# Editing a minibinder against ribosomal silencing factor RsfS

The target is RsfS from Candidatus Stercoripulliclostridium, a member of a protein family that keeps ribosomal subunits from joining. The binding site spans several strands and the helices and loops around them, presenting a mix of aromatic, aliphatic and charged side chains.

Target sequence: MEALALTELIYKVLDDKQGGDIEVVELGQSEIADYFVIATGKNFNHVRALAEEVEDKLAAQGVLATRREGLREGRWVVIDYDNVIVHIFSADTREFYCLEKLWKSRNTKSASDSKSE

The starting design, a helical minibinder of 94 residues: NEYEELAKEAFKIAFLYAPLVVGLRKMVREGEISEKKAEKILKKARKYYKIGRKYPLGYEEGKPLPSKKELEKAIKDPEMKKYAKMAQEFLESQ

Backbone model:
């Protein structure tokens, strides 16, 4: 499955499961884009549920993660699909670390707005 | 609170592990580095990733918090700064 199509599926799964503040970050090399999908769960139970739903839905499409970290703690889950990496944070973790500064204000406000050349 | 500020900075370094993984995979696919070299870089960087994840992310129950020295090492180690810069470039698209 193409990375953008996979990203869109993951976005929908997270949104359908009430994931908050869902962001897609395009990682720039012009040849083939890689993506982060970043979402927030209300608490550690919701973070785990979001992660499990992503894995279940993608497995139904024949897409398996190459690695997964942090599921037990439910504070920062990473699900690695090679060219798409899913990050699911608990709300307090996301707020405490102010992580959006690493990607939001520098890369793009949205993918369509990043075109300037 | 000095400890919290160090923890936030070490966590930012830990977050950069993901773009480092992505970028190194791409370099291996394109033949720019060997798979073995990429693995060695990731293994070294993973040590600092694990330190930055401790507070309060992955090591909560019965595990000690990282010391102030561990946090400072994760932030200031020249080798980790090199990997963080590489990872940041992958994240920023240009």
């Amino acid at each position: 499955m193409e990375a953008l199509a996979l990203t869109e599926l993951i976005y929908k799964v997270l949104d359908d499961k009430q994931g908050g503040d869902i962001e897609v970050v395009e990682l720039g090399q012009s040849e083939i884009a890689d993506y982060f999908v970043i979402a927030t769960g209300k608490n550690f139970n919701h973070v785990r549920a979001l992660a499990e739903e992503v894995e279940d839905k993608l497995a139904a499409q024949g897409v398996l993660a190459t690695r997964r970290e942090g599921l037990r703690e439910g504070r920062w889950v990473v699900i690695d699909y090679d060219n798409v990496i899913v990050h699911i944070f608990s709300a307090d973790t996301r707020e405490f670390y102010c992580l959006e500064k690493l990607w939001k204000s520098r890369n793009t406000k949205s993918a369509s707005d990043s075109k300037s050349e | 609170n000095e400890y919290e500020e160090l923890a936030k900075e070490a966590f930012k370094i830990a977050f950069l592990y993901a773009p480092l993984v992505v970028g190194l995979r791409k370099m291996v696919r394109e033949g720019e580095i060997s798979e073995k070299k990429a693995e060695k870089i990731l293994k070294k960087a993973r040590k600092y990733y694990k330190i930055g994840r401790k507070y309060p992310l992955g090591y909560e129950e019965g595990k000690p918090l990282p010391s102030k020295k561990e946090l400072e090492k994760a932030i200031k180690d020249p080798e980790m700064k090199k990997y963080a810069k590489m990872a940041q470039e992958f994240l920023e698209s240009q």

Every structure here, and every gain, loss or tie, is a computational estimate and not a measurement. Each design is made from the current lead, the best design so far, and compared with it.

Design 1. P56Q versus the starting design: the advantage in predicted binding goes to the start. The binder's P56, in helix 2, rests against target Y97 and hydrogen bonds through its backbone to target R75. With glutamine, the binder cannot be placed reliably, so there are no new contacts to read. A flexible, polar side chain may be a poor match for this spot.

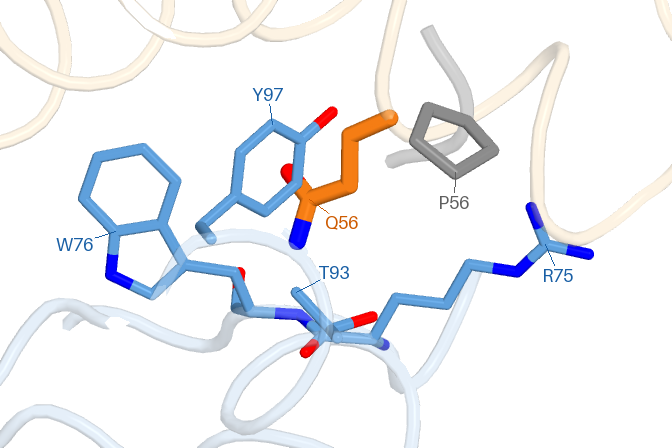
P56Q laid onto the earlier pose near target R75, W76, T93 and Y97, with the old side chain gray, the new one orange and target residues blue. In every panel, a dashed line is a polar contact in that particular model; the text follows the consensus of the predictions, so the two can differ.

Design 2. Computationally, the binder carrying V22A binds less favorably than the current lead. In helix 1, V22 sits against target L27, D34 and I85. The variant has no dependable pose, but a likely explanation is that alanine is too short to fill this partly hydrophobic patch.

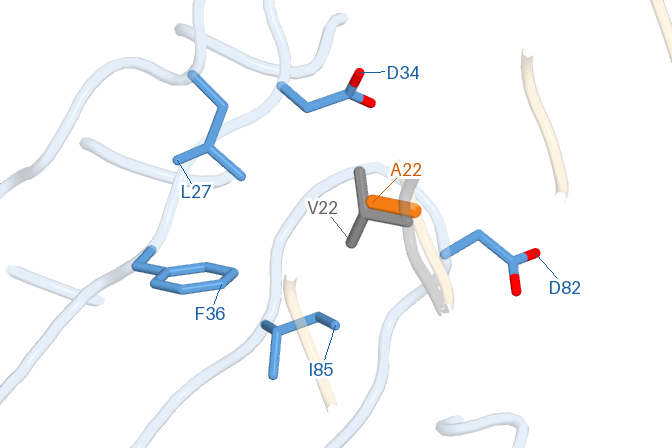
V22A laid onto the earlier pose, with target L27, D34, F36 and I85.

Design 3. If F11Y is introduced, the forecast for binding is a large impairment. F11, in helix 1, nestles among target W76, F89, Y97 and L99. Tyrosine adds only a hydroxyl, yet the position of the binder becomes uncertain. The pocket probably lacks either the room or a hydrogen bonding partner for that group.

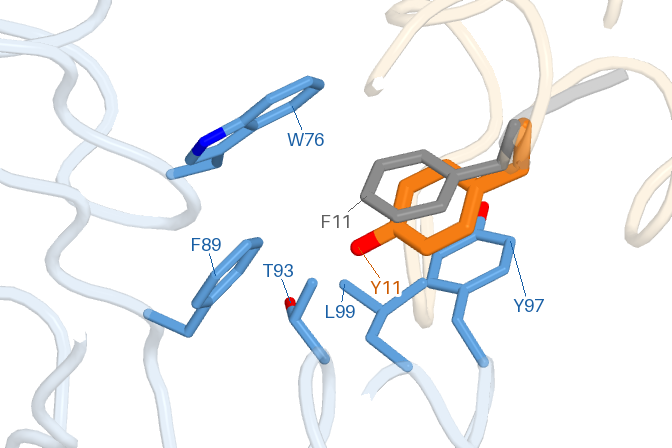
F11Y laid onto the earlier pose, with target W76, F89, Y97 and L99.

Design 4. P56I is expected to leave the binder less able to bind RsfS. No convincing complex emerges to show what replaces proline's contacts with target R75 and Y97. Hydrophobicity alone is apparently not enough here, and the shape of isoleucine, which branches next to the backbone, may matter.

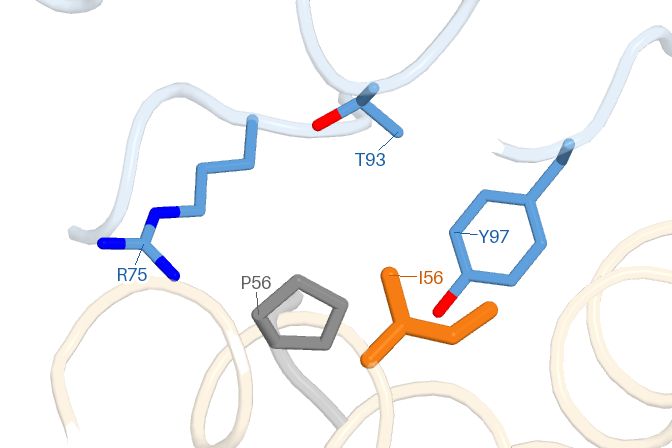
P56I laid onto the earlier pose, with target R75, T93 and Y97.

Design 5. P19V versus the current lead: predicted binding favors the variant. Both residues lie against target F36, while binder L91 loses its contact with that ring, so the contacts do not explain the gain. Valine may steady helix 1 by supplying the backbone NH that proline lacks. P19V is carried forward.

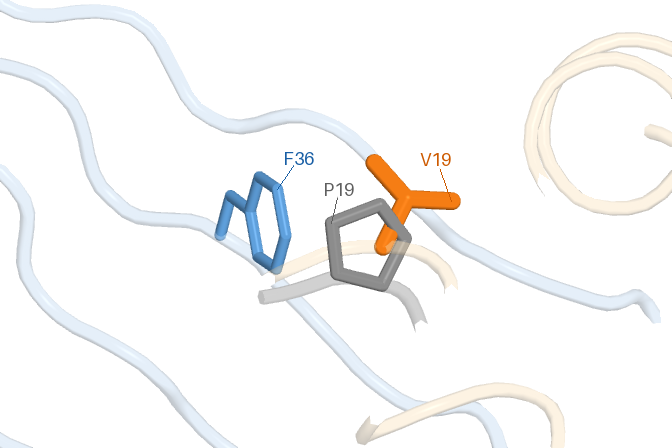
P19V beside target F36.

Design 6. Computationally, the binder carrying A18N+R46Y+Y59F binds more favorably than the current lead. A18 only brushes the target, whereas N18 hydrogen bonds to target R67 and lies against H87. R46Y gives up a salt bridge to target E69 but removes a positive charge near target R67. Y59F loses a faint contact with target R75, and binder Y55 leaves target F96. Friendlier surroundings for R67 could explain the gain, though no edit is tested alone. All three are kept.

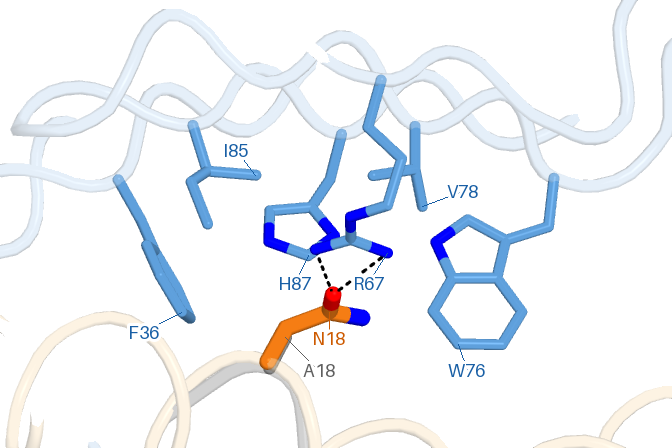
A18N with target F36, R67, I85 and H87.

Design 7. With L57N, the predicted verdict for binding is no real change. In the current lead, L57 in helix 2 only grazes target Y97, and asparagine similarly grazes target R75. Binder Y55 regains target F96. Position 57 seems to contribute little in this pose, and the edit is set aside.

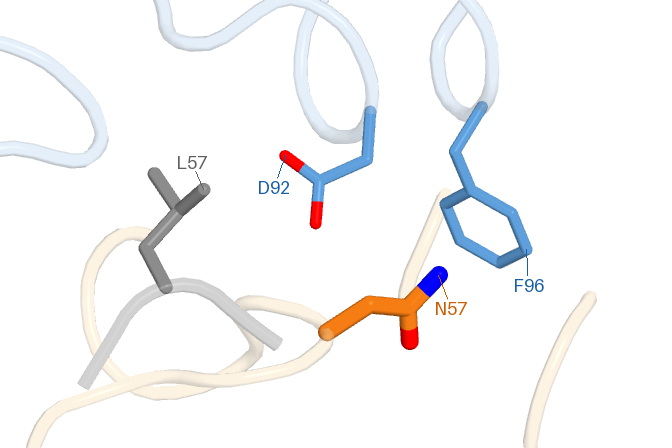
L57N with target D92 and F96, the old binder laid onto the new pose.

Design 8. K12R+R25E+K26E is expected to weaken binding. Binder position 12 keeps its contact with target L102, but R25E forfeits the salt bridges to target D80 and D82. The binder's new E26 hydrogen bonds to the backbone of target Q29 and S30, while sitting close to the like charge of target D34. Turning acids toward an acidic surface probably costs more than those bonds return.

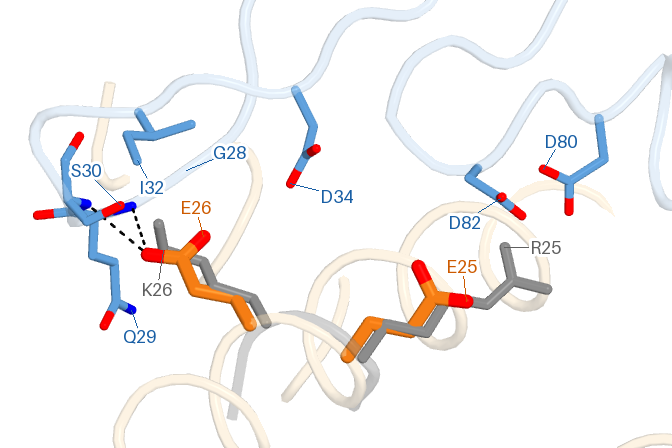
R25E+K26E with target Q29, S30, D34, D80 and D82.

Design 9. F59N versus the current lead is a tie in predicted binding. Neither side chain holds a lasting contact with the target from this spot in helix 2, which may be why such different chemistry is tolerated. Binder P56 picks up target R75 without a clear benefit, and F59 stays.

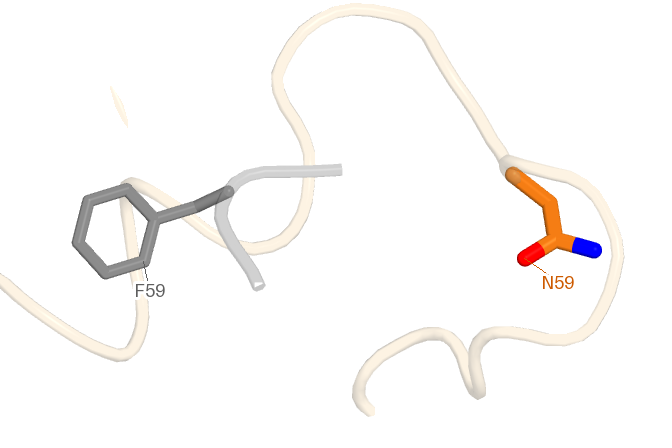
F59N, the old binder laid onto the new pose, with no target residue near enough to draw.

Design 10. The binder carrying F11W is computed to bind less well than the current lead. Tryptophan meets target W76, F89, Y97 and L99 just as phenylalanine does, but binder E4 loses touch with target F96. The contacts say little about why. Together with F11Y, the result suggests a pocket that accepts phenylalanine more readily than anything larger.

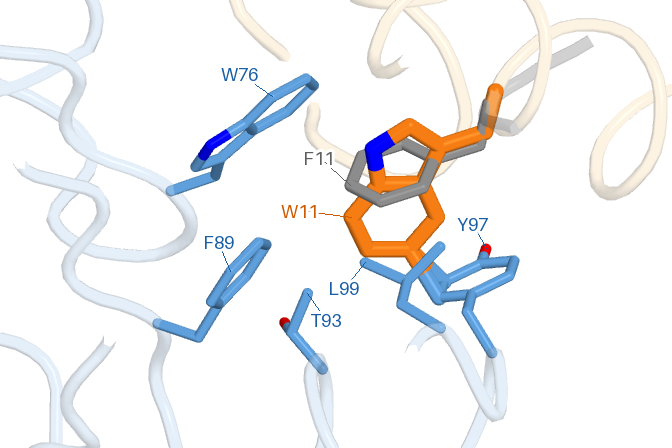
F11W among target W76, F89, Y97 and L99.

Design 11. If F11K+Y49F+L57F is introduced, predicted binding suffers a large impairment. The variant yields no trustworthy pose. Lysine would put a charge into the hydrophobic pocket that F11 fills, Y49F removes the hydroxyl that bonds to target E69, and L57F enlarges a residue that hardly reaches the target. Burying the charge is a plausible cause, but the effects cannot be separated.

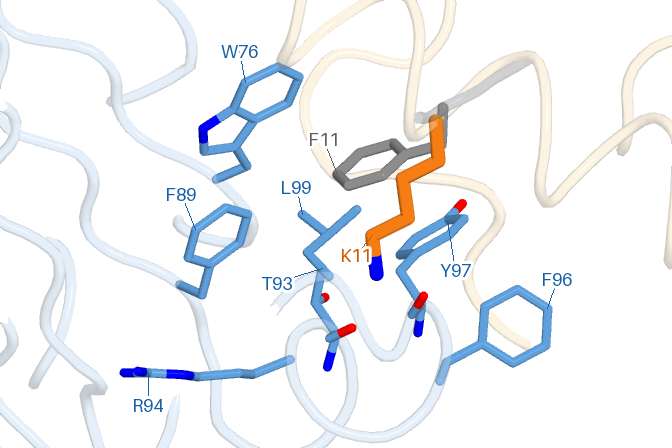
F11K laid onto the earlier pose, with target W76, F89, Y97 and L99.

Design 12. R25N+R29E+L91M is predicted to leave the binder less able to hold its target. The helix 1 edits erase the salt bridges from R25 to target D80 and D82 and from R29 to target D34. In helix 4, M91 reaches beyond target L102 to L27 and W103, while binder K26 takes up target D34 and the backbone of I32. These additions apparently fail to make up for the arginines.

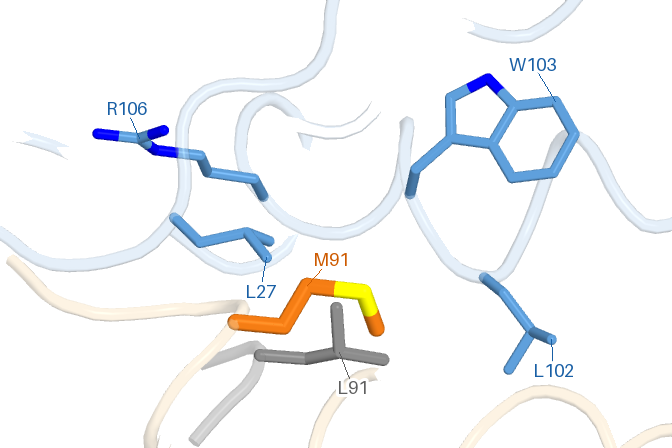
L91M with target L27, L102, W103 and R106.

Design 13. G23L versus the current lead: the predicted binding advantage goes to the variant. Neither residue makes a persistent target contact, although binder Q94 now meets target E26. The effect is probably indirect. Leucine favors a helix much more than glycine does, and may firm up helix 1 beside the binder's V22 and R25. G23L joins the current lead.

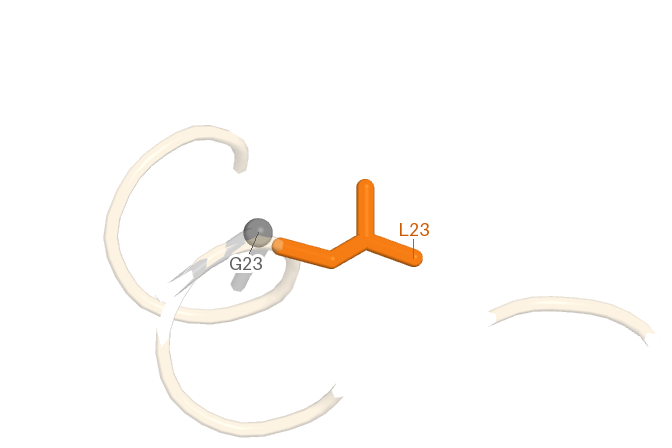
G23L, with no target residue near enough to draw.

Design 14. Computationally, R25N+Y46H+Y49E+L91V binds unfavorably compared with the current lead. H46 preserves a hydrogen bond to target E69, but Y49E replaces contacts with target E69 and W76 with a negative charge beside E69. R25N again drops the salt bridges to target D80 and D82, and the shorter V91 scarcely reaches target L102 and W103. Any of these losses could contribute.

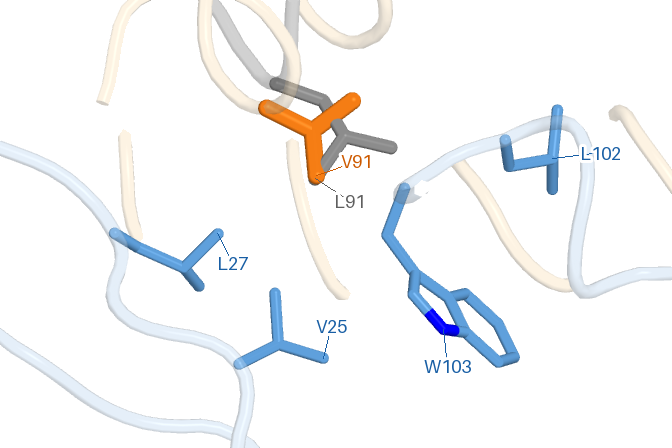
L91V with target V25, L27, L102 and W103.

Design 15. If Y55F is introduced, the expected effect on binding is about nil. Y55, in helix 2, only skims target Y97, while phenylalanine leans on target F96 and forms a hydrogen bond from its backbone to Y97. The added contacts bring no evident benefit, so Y55 stays.

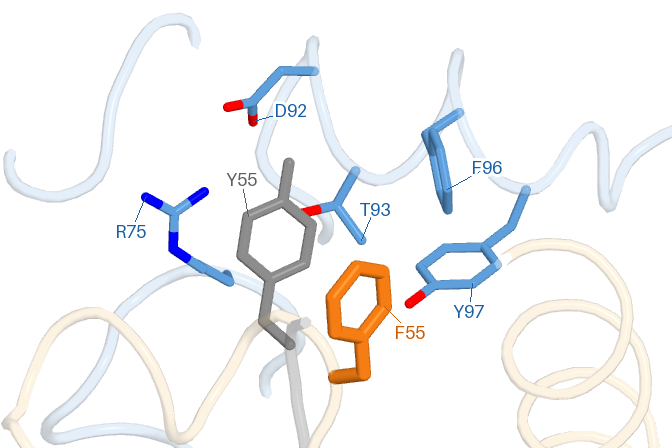
Y55F with target R75, T93, F96 and Y97.

Design 16. E4D is predicted to leave the binder about as able to bind as before. Near the start of helix 1, E4 has no stable partner in the current lead, while aspartate touches target F96. The charge is unchanged, and a small acid probably gains little from an aromatic ring. The edit is not kept.

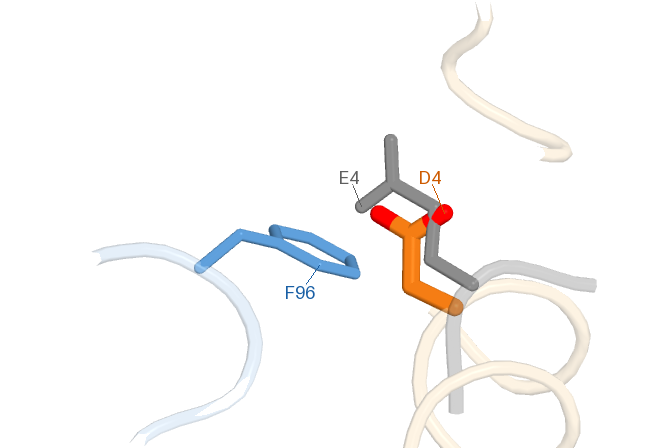
E4D beside target F96.

Design 17. R25K+K26I+R53L+E60A versus the current lead: predicted binding favors the lead. K25 retains the salt bridges to target D80 and D82, I26 makes only glancing contacts, and E60A removes a like charge near target E73. L53 still lies against target W76 but lacks arginine's hydrogen bond to its backbone. Binder L57 gains target E73, while binder F90 and Q94 lose target G28 and E26, respectively. The missing hydrogen bond is one possible cause among several.

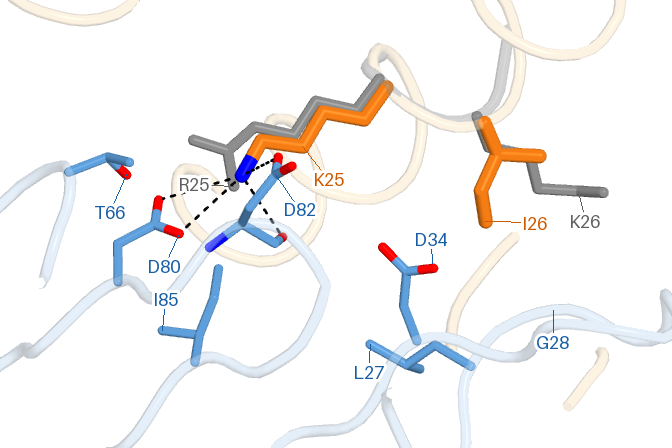
R25K+K26I with target L27, G28, D34, D80 and D82.

Design 18. The binder carrying Q94E is computed to bind comparably to the current lead. Its terminal glutamine touches target E26, G28 and R106 and hydrogen bonds to the G28 backbone. Glutamate largely lets go, while binder Y55 gains target F96. Contacts at a mobile chain end may simply be worth little. Q94 remains.

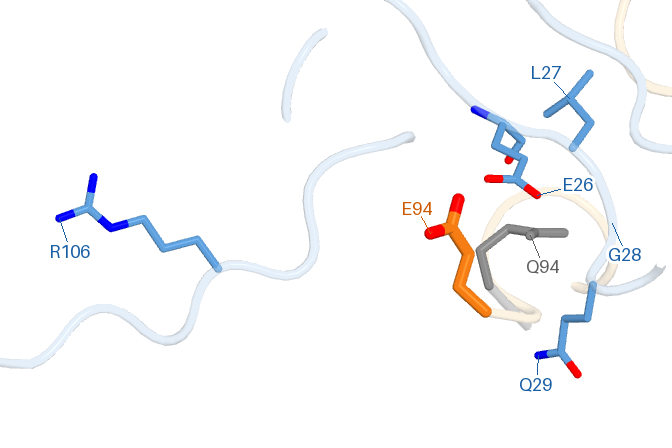
Q94E with target E26, G28, Q29 and R106.

Design 19. If P56L+L57N+E60L+K82R is introduced, the predicted verdict for binding is improvement. P56L trades target Y97 for W76 and F96. E60L removes an acid near target E73 and settles against target R75, D92 and T93. N57 hardly engages the target, and R82 has no lasting contact. Binder A7 and F59 also gain target F96, while binder K8, K12 and F15 lose target Y97, L102 and F89, respectively. Repacking and reduced repulsion plausibly help. Leucine may suit position 56 better than glutamine or isoleucine, or it may depend on the accompanying edits. All four are kept.

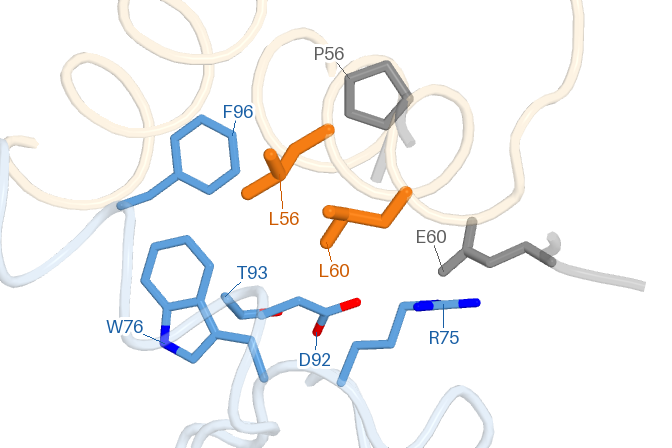
P56L+E60L with target R75, W76, D92, T93 and F96, the old binder laid onto the new pose.

Design 19 is the best overall, with predicted binding far better than the start and a confidently modelled interface. It carries A18N+P19V+G23L+R46Y+P56L+L57N+Y59F+E60L+K82R.

Final sequence: NEYEELAKEAFKIAFLYNVLVVLLRKMVREGEISEKKAEKILKKAYKYYKIGRKYLNGFLEGKPLPSKKELEKAIKDPEMKRYAKMAQEFLESQ

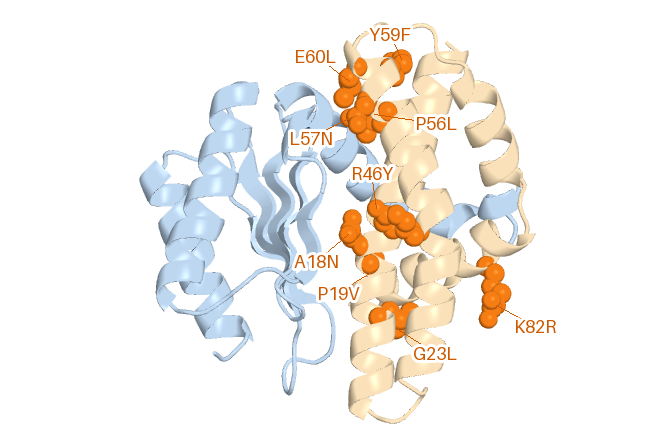
The final complex, with the target pale blue, the binder pale orange and side chains that differ from the start as orange spheres.

The predictions favor a binder that covers the target's W76, F89, F96 and Y97 with closely fitted hydrophobic side chains. Phenylalanine at binder position 11 is the clearest preference, with tryptophan worse and tyrosine far worse. Binder F15, V19 and V22 extend the packing toward target F36 and L27, and trimming V22 to alanine is disfavored. Along the same helix, valine at 19 and leucine at 23 do better than proline and glycine. On helix 2, leucines at 56 and 60 are favored as part of a combination, whereas glutamine or isoleucine alone at 56 is not.

Around that center, the favored designs complement the target's charges and polar groups. Binder R25 and R29 face target D80, D82 and D34, binder N18 meets target R67, binder Y46 and Y49 meet target E69, and binder R53 bonds to the backbone of target W76. This evidence comes from grouped edits, so it is less certain for any single position. On balance, the predictions advise keeping those polar partners, avoiding acids opposite the target's acidic patches, and leaving the pocket around binder F11 free of extra bulk or polarity.